# Nanobody contacts with a bacterial DNA repair methyltransferase

The target is a bacterial methylated-DNA–[protein]-cysteine S-methyltransferase, with the sequence MKLDKNIKIRPFAEQVYQITKKIKVGQVATYRQIAQAIGKPLAARAVGQVLHNNPFAPQVPCHRVIKSDGRLGGFARGSKKKLSLLRQEGIIIKNNSLDLNKYQAKL

The binder is a 119-residue nanobody, which starts as QVQLVESGGGLVQAGGSLRLSCAASGYSISTYPMGWYRQAPGKERELVAGIGKSGIFTYYADSVKGRFTISRDNAKNTVYLQMNSLKPEDTAVYYCAALEPGGGRPAYWGQGTQVTVSS

Predicted structure:
């Protein structure tokens, strides 16, 4: 493999996508978890901006990324679509919130 | 007048290989993340491989991981899909696409190239 001298510096956005694709159906993660997993624990807002523009949705499942308080947060294709996708995956959502203890993935 | 033109499809025996090419004109592919979709008869079009603008991030559907490799050559304005260890289940029309921020419908589609894998 010829990656040693052609290894490209991974852009922040692509690091976010790589971590986000690990979130399985029926699970969620927080923006803070993703920021921590890429080694930039103060970057949760920047993670949110990257996921808002995710061109690989929903296969890179940005709809599974929520706020640390359990609220769903924003979504590029609208908050109603995010809610619908999470419910189709078996996640119980009340008042735009879910139980992180029940659904939070380990990254 | 953006155009994406796929080539390299055809008939191949199971276990064989094909390399698909997607030549772009009317824009530079360096400005878009790119993807390969496929559509089998009676099924919805699905993203099977994606590649970020830098070429470092790649996505593969579980059904093709380890067998397919997406790559891009920005100097040739072309995206490739190397398909190895082909299975009859890979039979589909394969489409190249330029992906949009936020997901959903791609900005541009190719016309598609047929891949048929015989057992």

The site combines a target helix bearing Glu14, Tyr17, Gln18 and Lys21 with the nearby Arg10 and Pro11 and a mostly loop segment from Asn53 to Val60. The binder's CDR2 lies against the helix, while CDR1 and CDR3 meet the segment. Numbering runs sequentially along each chain and follows no antibody scheme.

All structures and outcomes here come from computation, and none has been measured. Each step is compared with the current lead, initially the starting design.

## CDR3 and the middle of CDR2

Step 1 changes binder Ser54 to Asp and Gly104 to Tyr. The serine touches target Pro11 and hydrogen-bonds to Glu14, while the glycine only grazes target Ala57 and Arg77. The pair ranks worse, and no reliable pose emerges. Aspartate may repel Glu14, or tyrosine may crowd CDR3, but the effects cannot be separated.

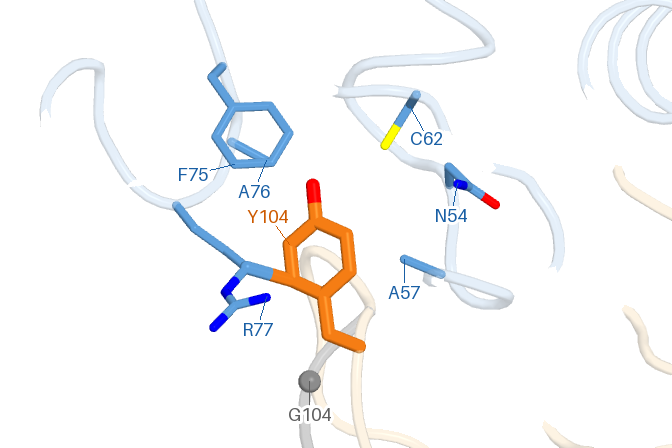
Gly104 to Tyr near target Ala57 and Arg77, with the old side chain gray, the new one orange and target residues blue. Here and below, any dashes link polar atoms that lie close in one sampled model; a bond that most other predictions lack is treated as absent in the text.

Step 2 mutates Glu100 to Ser in CDR3, where the glutamate brushes target Asn54 and Pro55. Predicted binding is essentially unchanged, and the lead stays. Serine makes the same faint contacts, suggesting that the charge contributes little here.

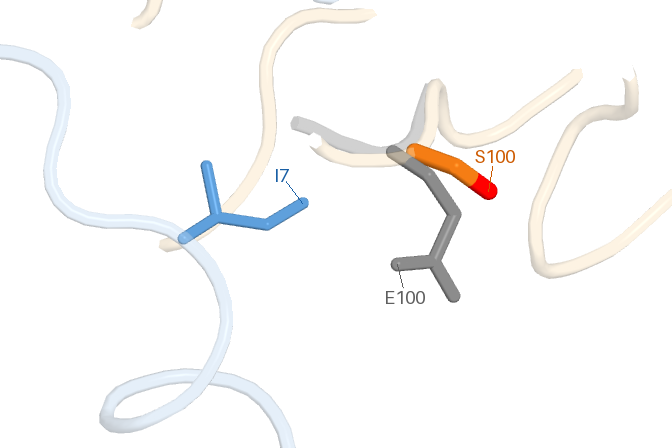
Glu100 to Ser, with the old binder laid onto the new pose and target Ile7 drawn.

Step 3 changes Gly52 to Tyr at a CDR2 position in marginal contact with target Glu14 and Phe56. Predicted affinity is higher, and this variant becomes the current lead. The ring lies against target Ala13, Glu14, Tyr17, Pro55 and Phe56. That added packing apparently outweighs the loss of backbone hydrogen bonds from binder Lys53 and Phe57 to Glu14.

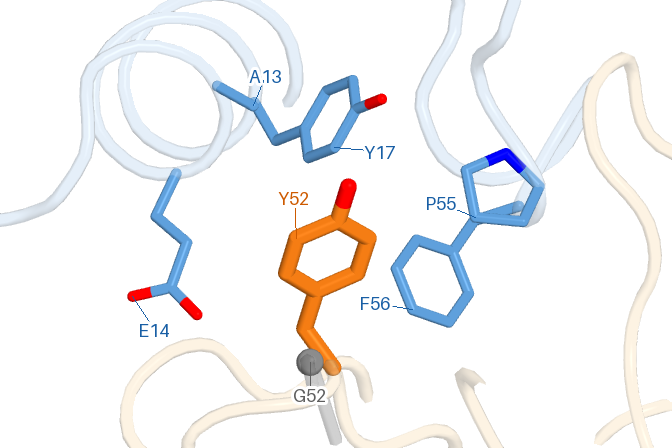
Gly52 to Tyr among target Ala13, Glu14, Tyr17, Pro55 and Phe56.

Step 4 combines Ser54 to Lys with Gly102 to Trp. The serine hydrogen-bonds to target Glu14, and the glycine pairs backbone to backbone with target Asn53 and Asn54. The variant is far inferior by the score, and its placement is uncertain. Lysine could complement Glu14 in charge, but either large side chain might disrupt a close approach.

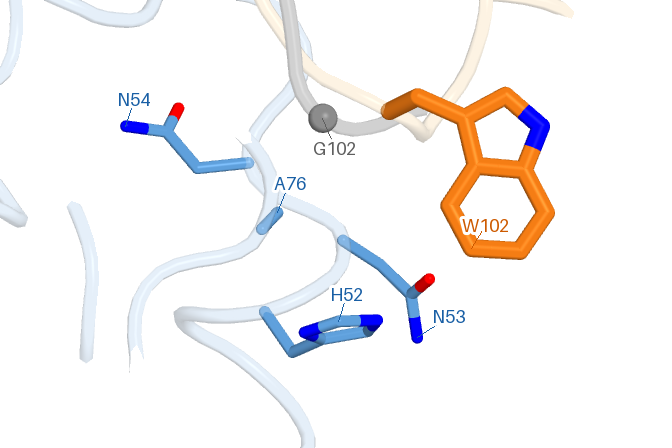
Gly102 to Trp beside target His52, Asn53 and Asn54.

Step 5 changes only Gly104 to Val, replacing the residue that skims target Ala57 and Arg77. Predicted binding is greatly reduced, with no dependable model of the complex. Such slight contacts do not explain the loss. CDR3 may need glycine's backbone freedom here, which would also fit step 1.

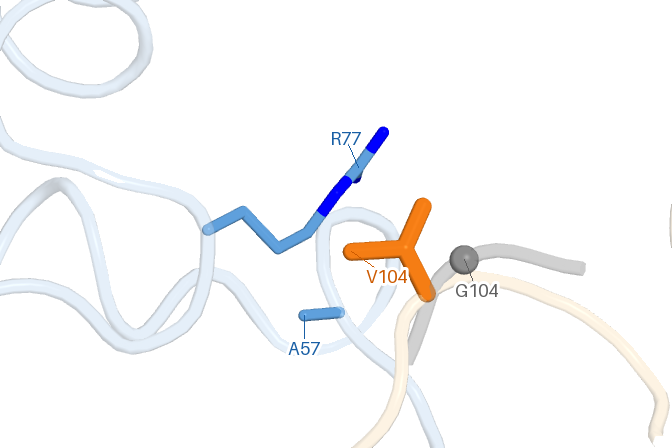
Gly104 to Val, laid onto the earlier pose near target Ala57 and Arg77.

Step 6 pairs Ile56 to Phe with Gly102 to Ala. The isoleucine rests against target Arg10, and the glycine bonds to the backbone of target Asn53 and Asn54. The result ranks about level with the current lead, which is kept. The new ring also reaches target Glu14 and Gln18, and binder residues 54, 56 and 57 gain backbone bonds to Glu14. Alanine touches Asn53, but the backbone pairing of binder residues 102 and 103 disappears. A gain in CDR2 may be cancelling a loss in CDR3.

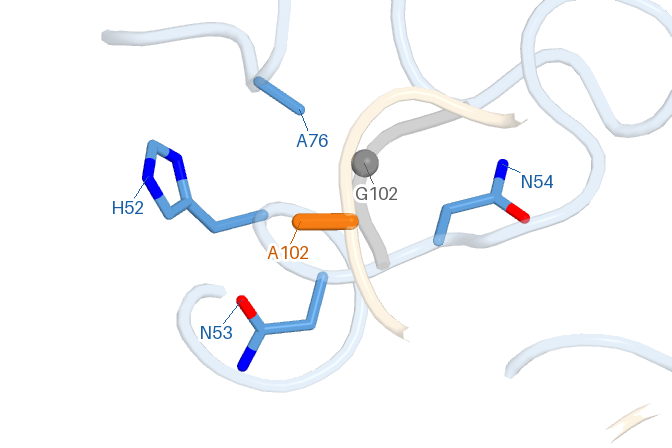
Gly102 to Ala beside target His52, Asn53 and Asn54.

## The helix face and the asparagine pair

Step 7 mutates binder Phe57 to Tyr. The phenylalanine nestles among target Glu14, Tyr17, Gln18, Lys21, Phe56 and Val60. This mutation is predicted to destabilize the complex severely, and no trustworthy pose is found. The pocket probably lacks either room or a polar partner for the added hydroxyl.

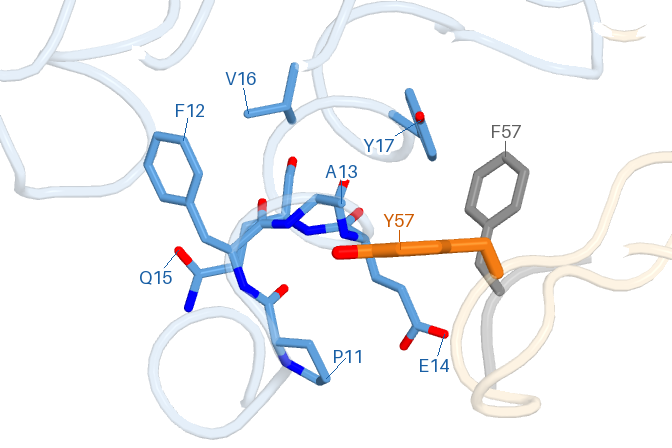
Phe57 to Tyr, laid onto the earlier pose beside target Glu14 and Tyr17.

Step 8 changes Gly102 to Glu, again at the backbone pairing with target Asn53 and Asn54. Predicted affinity is lower, and the binding geometry is unresolved. Since even the alanine variant loses this pairing, the close approach plausibly depends on having no side chain.

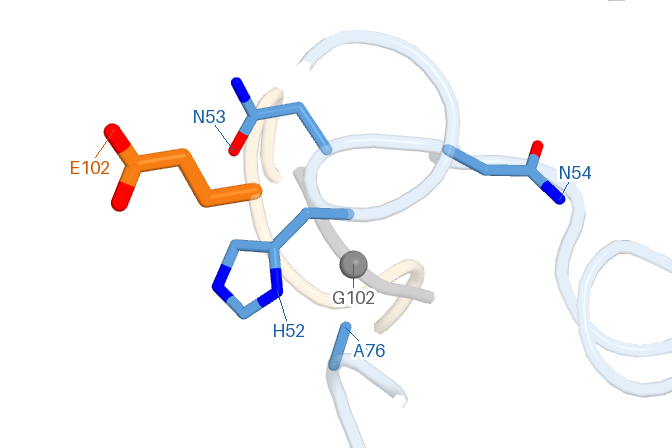
Gly102 to Glu, laid onto the earlier pose near target Asn53 and Asn54.

In step 9, the mutation is Ile56 to Trp, at the binder's contact with target Arg10. Predicted binding is improved, and the new lead carries both Tyr52 and Trp56. The indole spreads across target Arg10, Glu14, Gln15 and Gln18, while the backbones of binder Ser54, Trp56 and Phe57 bond to Glu14. A broad ring likely suits the aliphatic stems of these long polar side chains and helps seat CDR2.

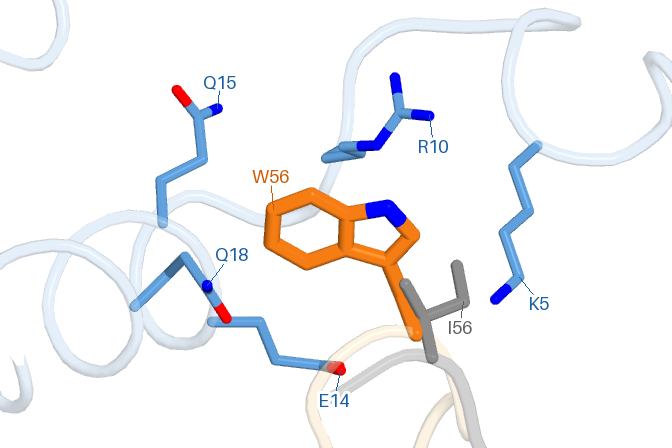
Ile56 to Trp against target Arg10, Glu14, Gln15 and Gln18.

Step 10 changes Phe57 to Leu, in the pocket between the target helix and target Phe56 and Val60. The variant ranks worse. Leucine keeps target Glu14, Tyr17 and Gln18 but loses Lys21, Phe56 and Val60, and binder Trp56 gives up its backbone bond to Glu14. Hydrophobicity alone seems insufficient without the ring's reach.

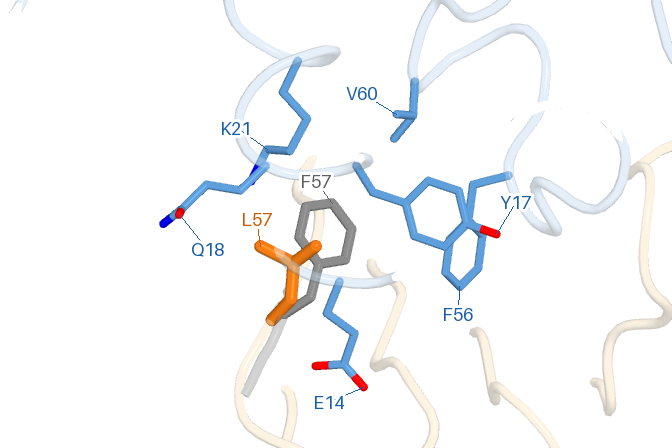
Phe57 to Leu among target Tyr17, Gln18, Lys21, Phe56 and Val60.

Step 11 mutates Trp56 to Glu, replacing the ring that covers target Arg10, Glu14, Gln15 and Gln18. Predicted affinity is much lower. The packing vanishes, as do the backbone bonds from binder residues 54, 56 and 57 to Glu14. The new carboxylate sits near Glu14, so repulsion probably compounds the loss.

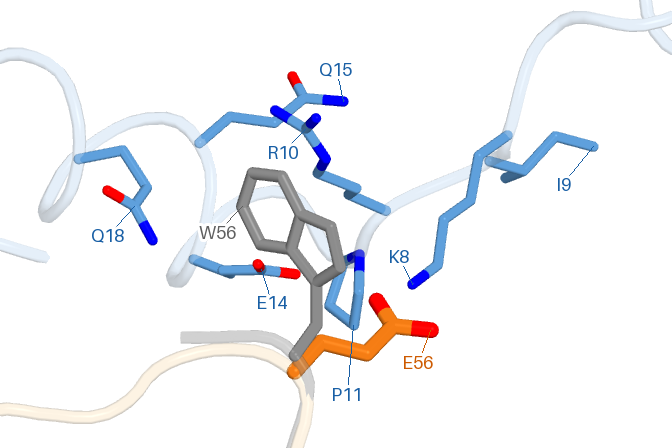
Trp56 to Glu near target Arg10, Glu14 and Gln18.

Step 12 changes Trp56 to Gln on that same patch. It is inferior by the score. Glutamine touches only target Arg10, and binder residues 54 and 56 lose their backbone bonds to Glu14. A loss with a neutral side chain suggests that the ring's surface matters apart from any charge effect.

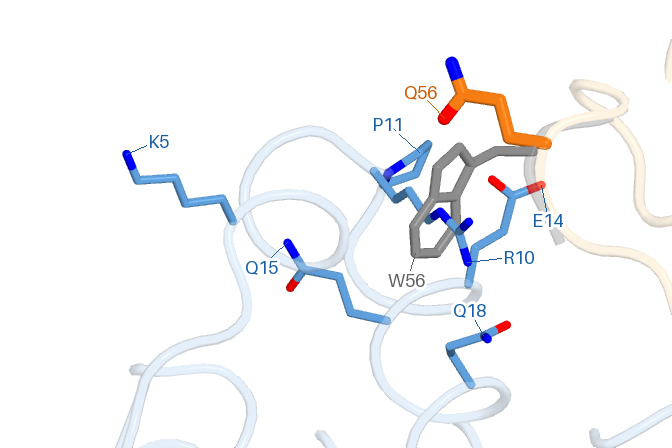
Trp56 to Gln near target Arg10, Glu14, Gln15 and Gln18.

## Around target Glu14 and Phe56

Step 13 combines Tyr52 to Ile with Leu99 to Trp. The tyrosine contacts target Glu14, Tyr17, Pro55 and Phe56, and the CDR3 leucine also meets Phe56. Together the mutations are predicted to destabilize the complex strongly. Isoleucine retains only Tyr17 and Phe56. Tryptophan touches Pro55 and Phe56 and bonds to the Pro55 backbone, but binder Pro101 and Gly102 lose hold of target Asn53. Reduced CDR2 packing or a displaced CDR3 could be responsible.

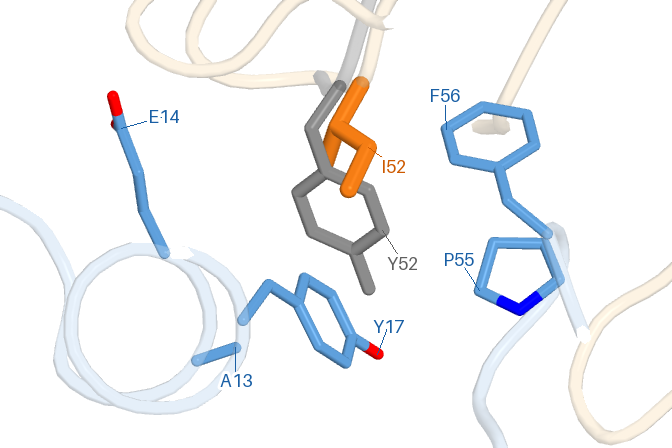
Tyr52 to Ile near target Glu14, Tyr17, Pro55 and Phe56.

Step 14 mutates Phe57 to Ser, in the pocket lined by target Tyr17, Phe56 and Val60. Predicted binding is sharply reduced, and the complex cannot be modelled with confidence. A small polar residue would presumably leave this largely hydrophobic space unfilled.

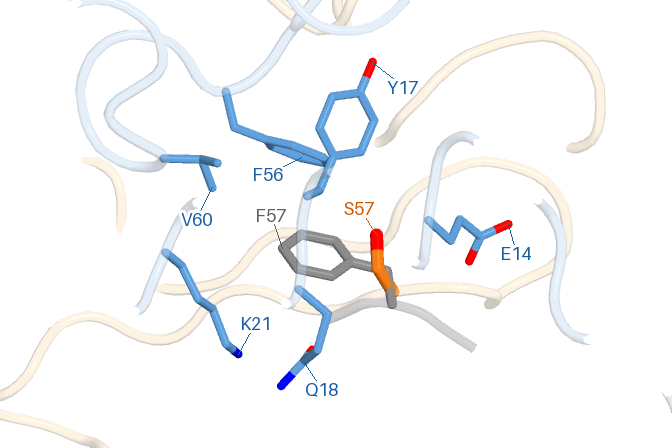
Phe57 to Ser, laid onto the earlier pose near target Tyr17, Phe56 and Val60.

Step 15 joins Tyr52 to Gly with Glu100 to Ser. The tyrosine lies against target Glu14, Tyr17, Pro55 and Phe56, while the glutamate skirts target Asn54 and Pro55. This variant ranks far better and becomes the current lead, retaining Trp56. Both new residues make only faint contact, but binder Lys53 regains its backbone bond to Glu14, and binder Ser54 meets target Pro11. With Trp56 present, removing the tyrosine may let CDR2 settle more closely. However, neither mutation is isolated on this background, and steps 2 and 3 would not forecast the gain.

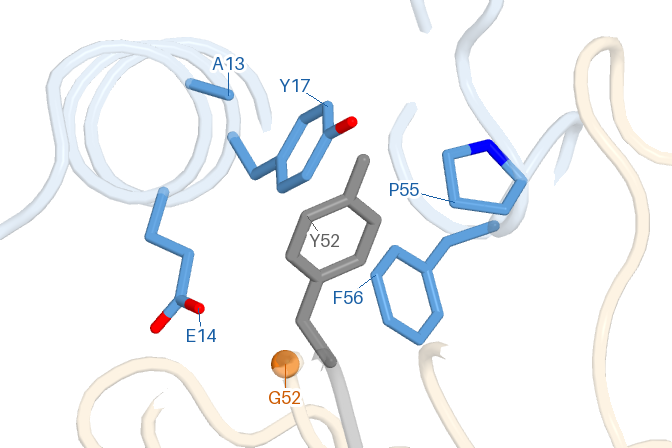
Tyr52 to Gly near target Glu14, Tyr17, Pro55 and Phe56.

Step 16 changes Trp56 to Tyr, where the indole spans target Arg10, Glu14, Gln15 and Gln18. Predicted affinity is lower. Tyrosine preserves the backbone bond to Glu14 and most of the packing but misses Gln18, so the smaller ring probably covers the patch less fully.

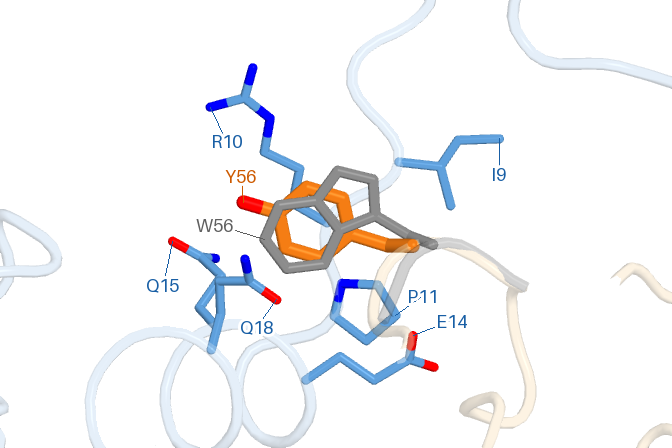
Trp56 to Tyr against target Arg10, Glu14, Gln15 and Gln18.

Step 17 pairs Gly50 to Asn with Tyr59 to Glu in CDR2. The glycine lies just within reach of target Phe56, and the tyrosine leans on target Gln59. The combination ranks far worse and yields no credible pose. Crowding near Phe56 and loss of the aromatic contact are both possible causes.

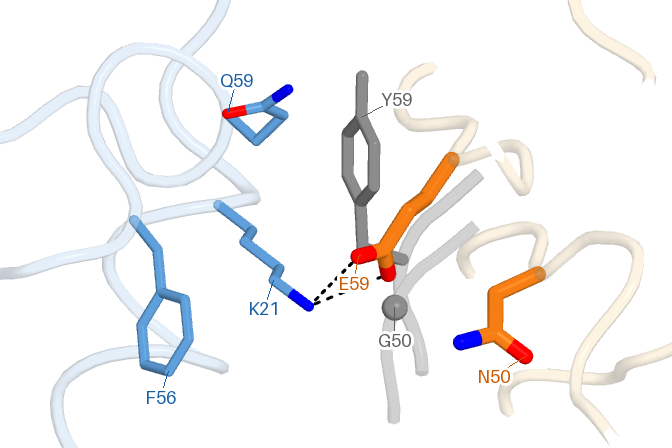
Gly50 to Asn and Tyr59 to Glu near target Lys21, Phe56 and Gln59.

## What the target asks of a binder

The best design comes from step 15. It differs from the start only by Ile56 to Trp and Glu100 to Ser, ranks far better, and has a confidently predicted interface. Its sequence is QVQLVESGGGLVQAGGSLRLSCAASGYSISTYPMGWYRQAPGKERELVAGIGKSGWFTYYADSVKGRFTISRDNAKNTVYLQMNSLKPEDTAVYYCAALSPGGGRPAYWGQGTQVTVSS

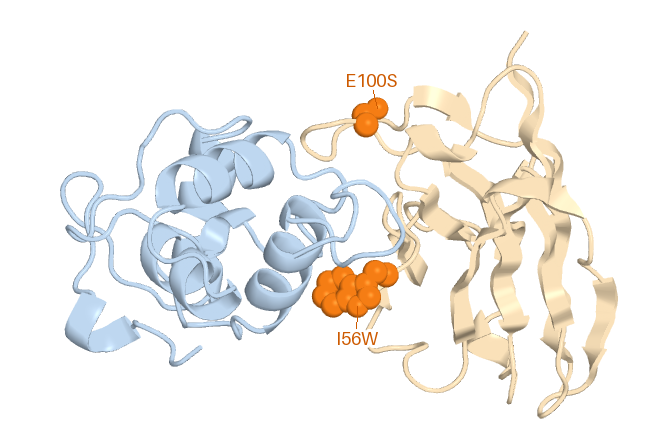
The whole final complex, with the target pale blue, the binder pale orange and the side chains that differ from the start as orange spheres.

The predictions favor adjacent aromatic residues in CDR2: tryptophan at binder position 56 to cover target Arg10, Glu14, Gln15 and Gln18, and phenylalanine at 57 to fill the pocket by target Tyr17, Phe56 and Val60. Target Glu14 anchors the loop through hydrogen bonds with binder Lys53, Ser54, Trp56 and Phe57. Binder Pro33 and Leu99 supply hydrophobic contact with target Phe56, and Leu47 and Tyr59 meet target Gln59, although none of these is tested alone.

Elsewhere the predictions favor small residues. Binder Gly102 and Gly103 pair with the target backbone around Asn53 and Asn54, and Gly104 seems to preserve the loop's shape. Position 52 depends on context: tyrosine helps the starting design, but glycine is preferred in combination with Trp56 and Ser100.

The changes to avoid are acidic side chains near target Glu14, smaller replacements for Trp56, a hydroxyl or a smaller side chain at binder position 57, and added bulk at 102 or 104.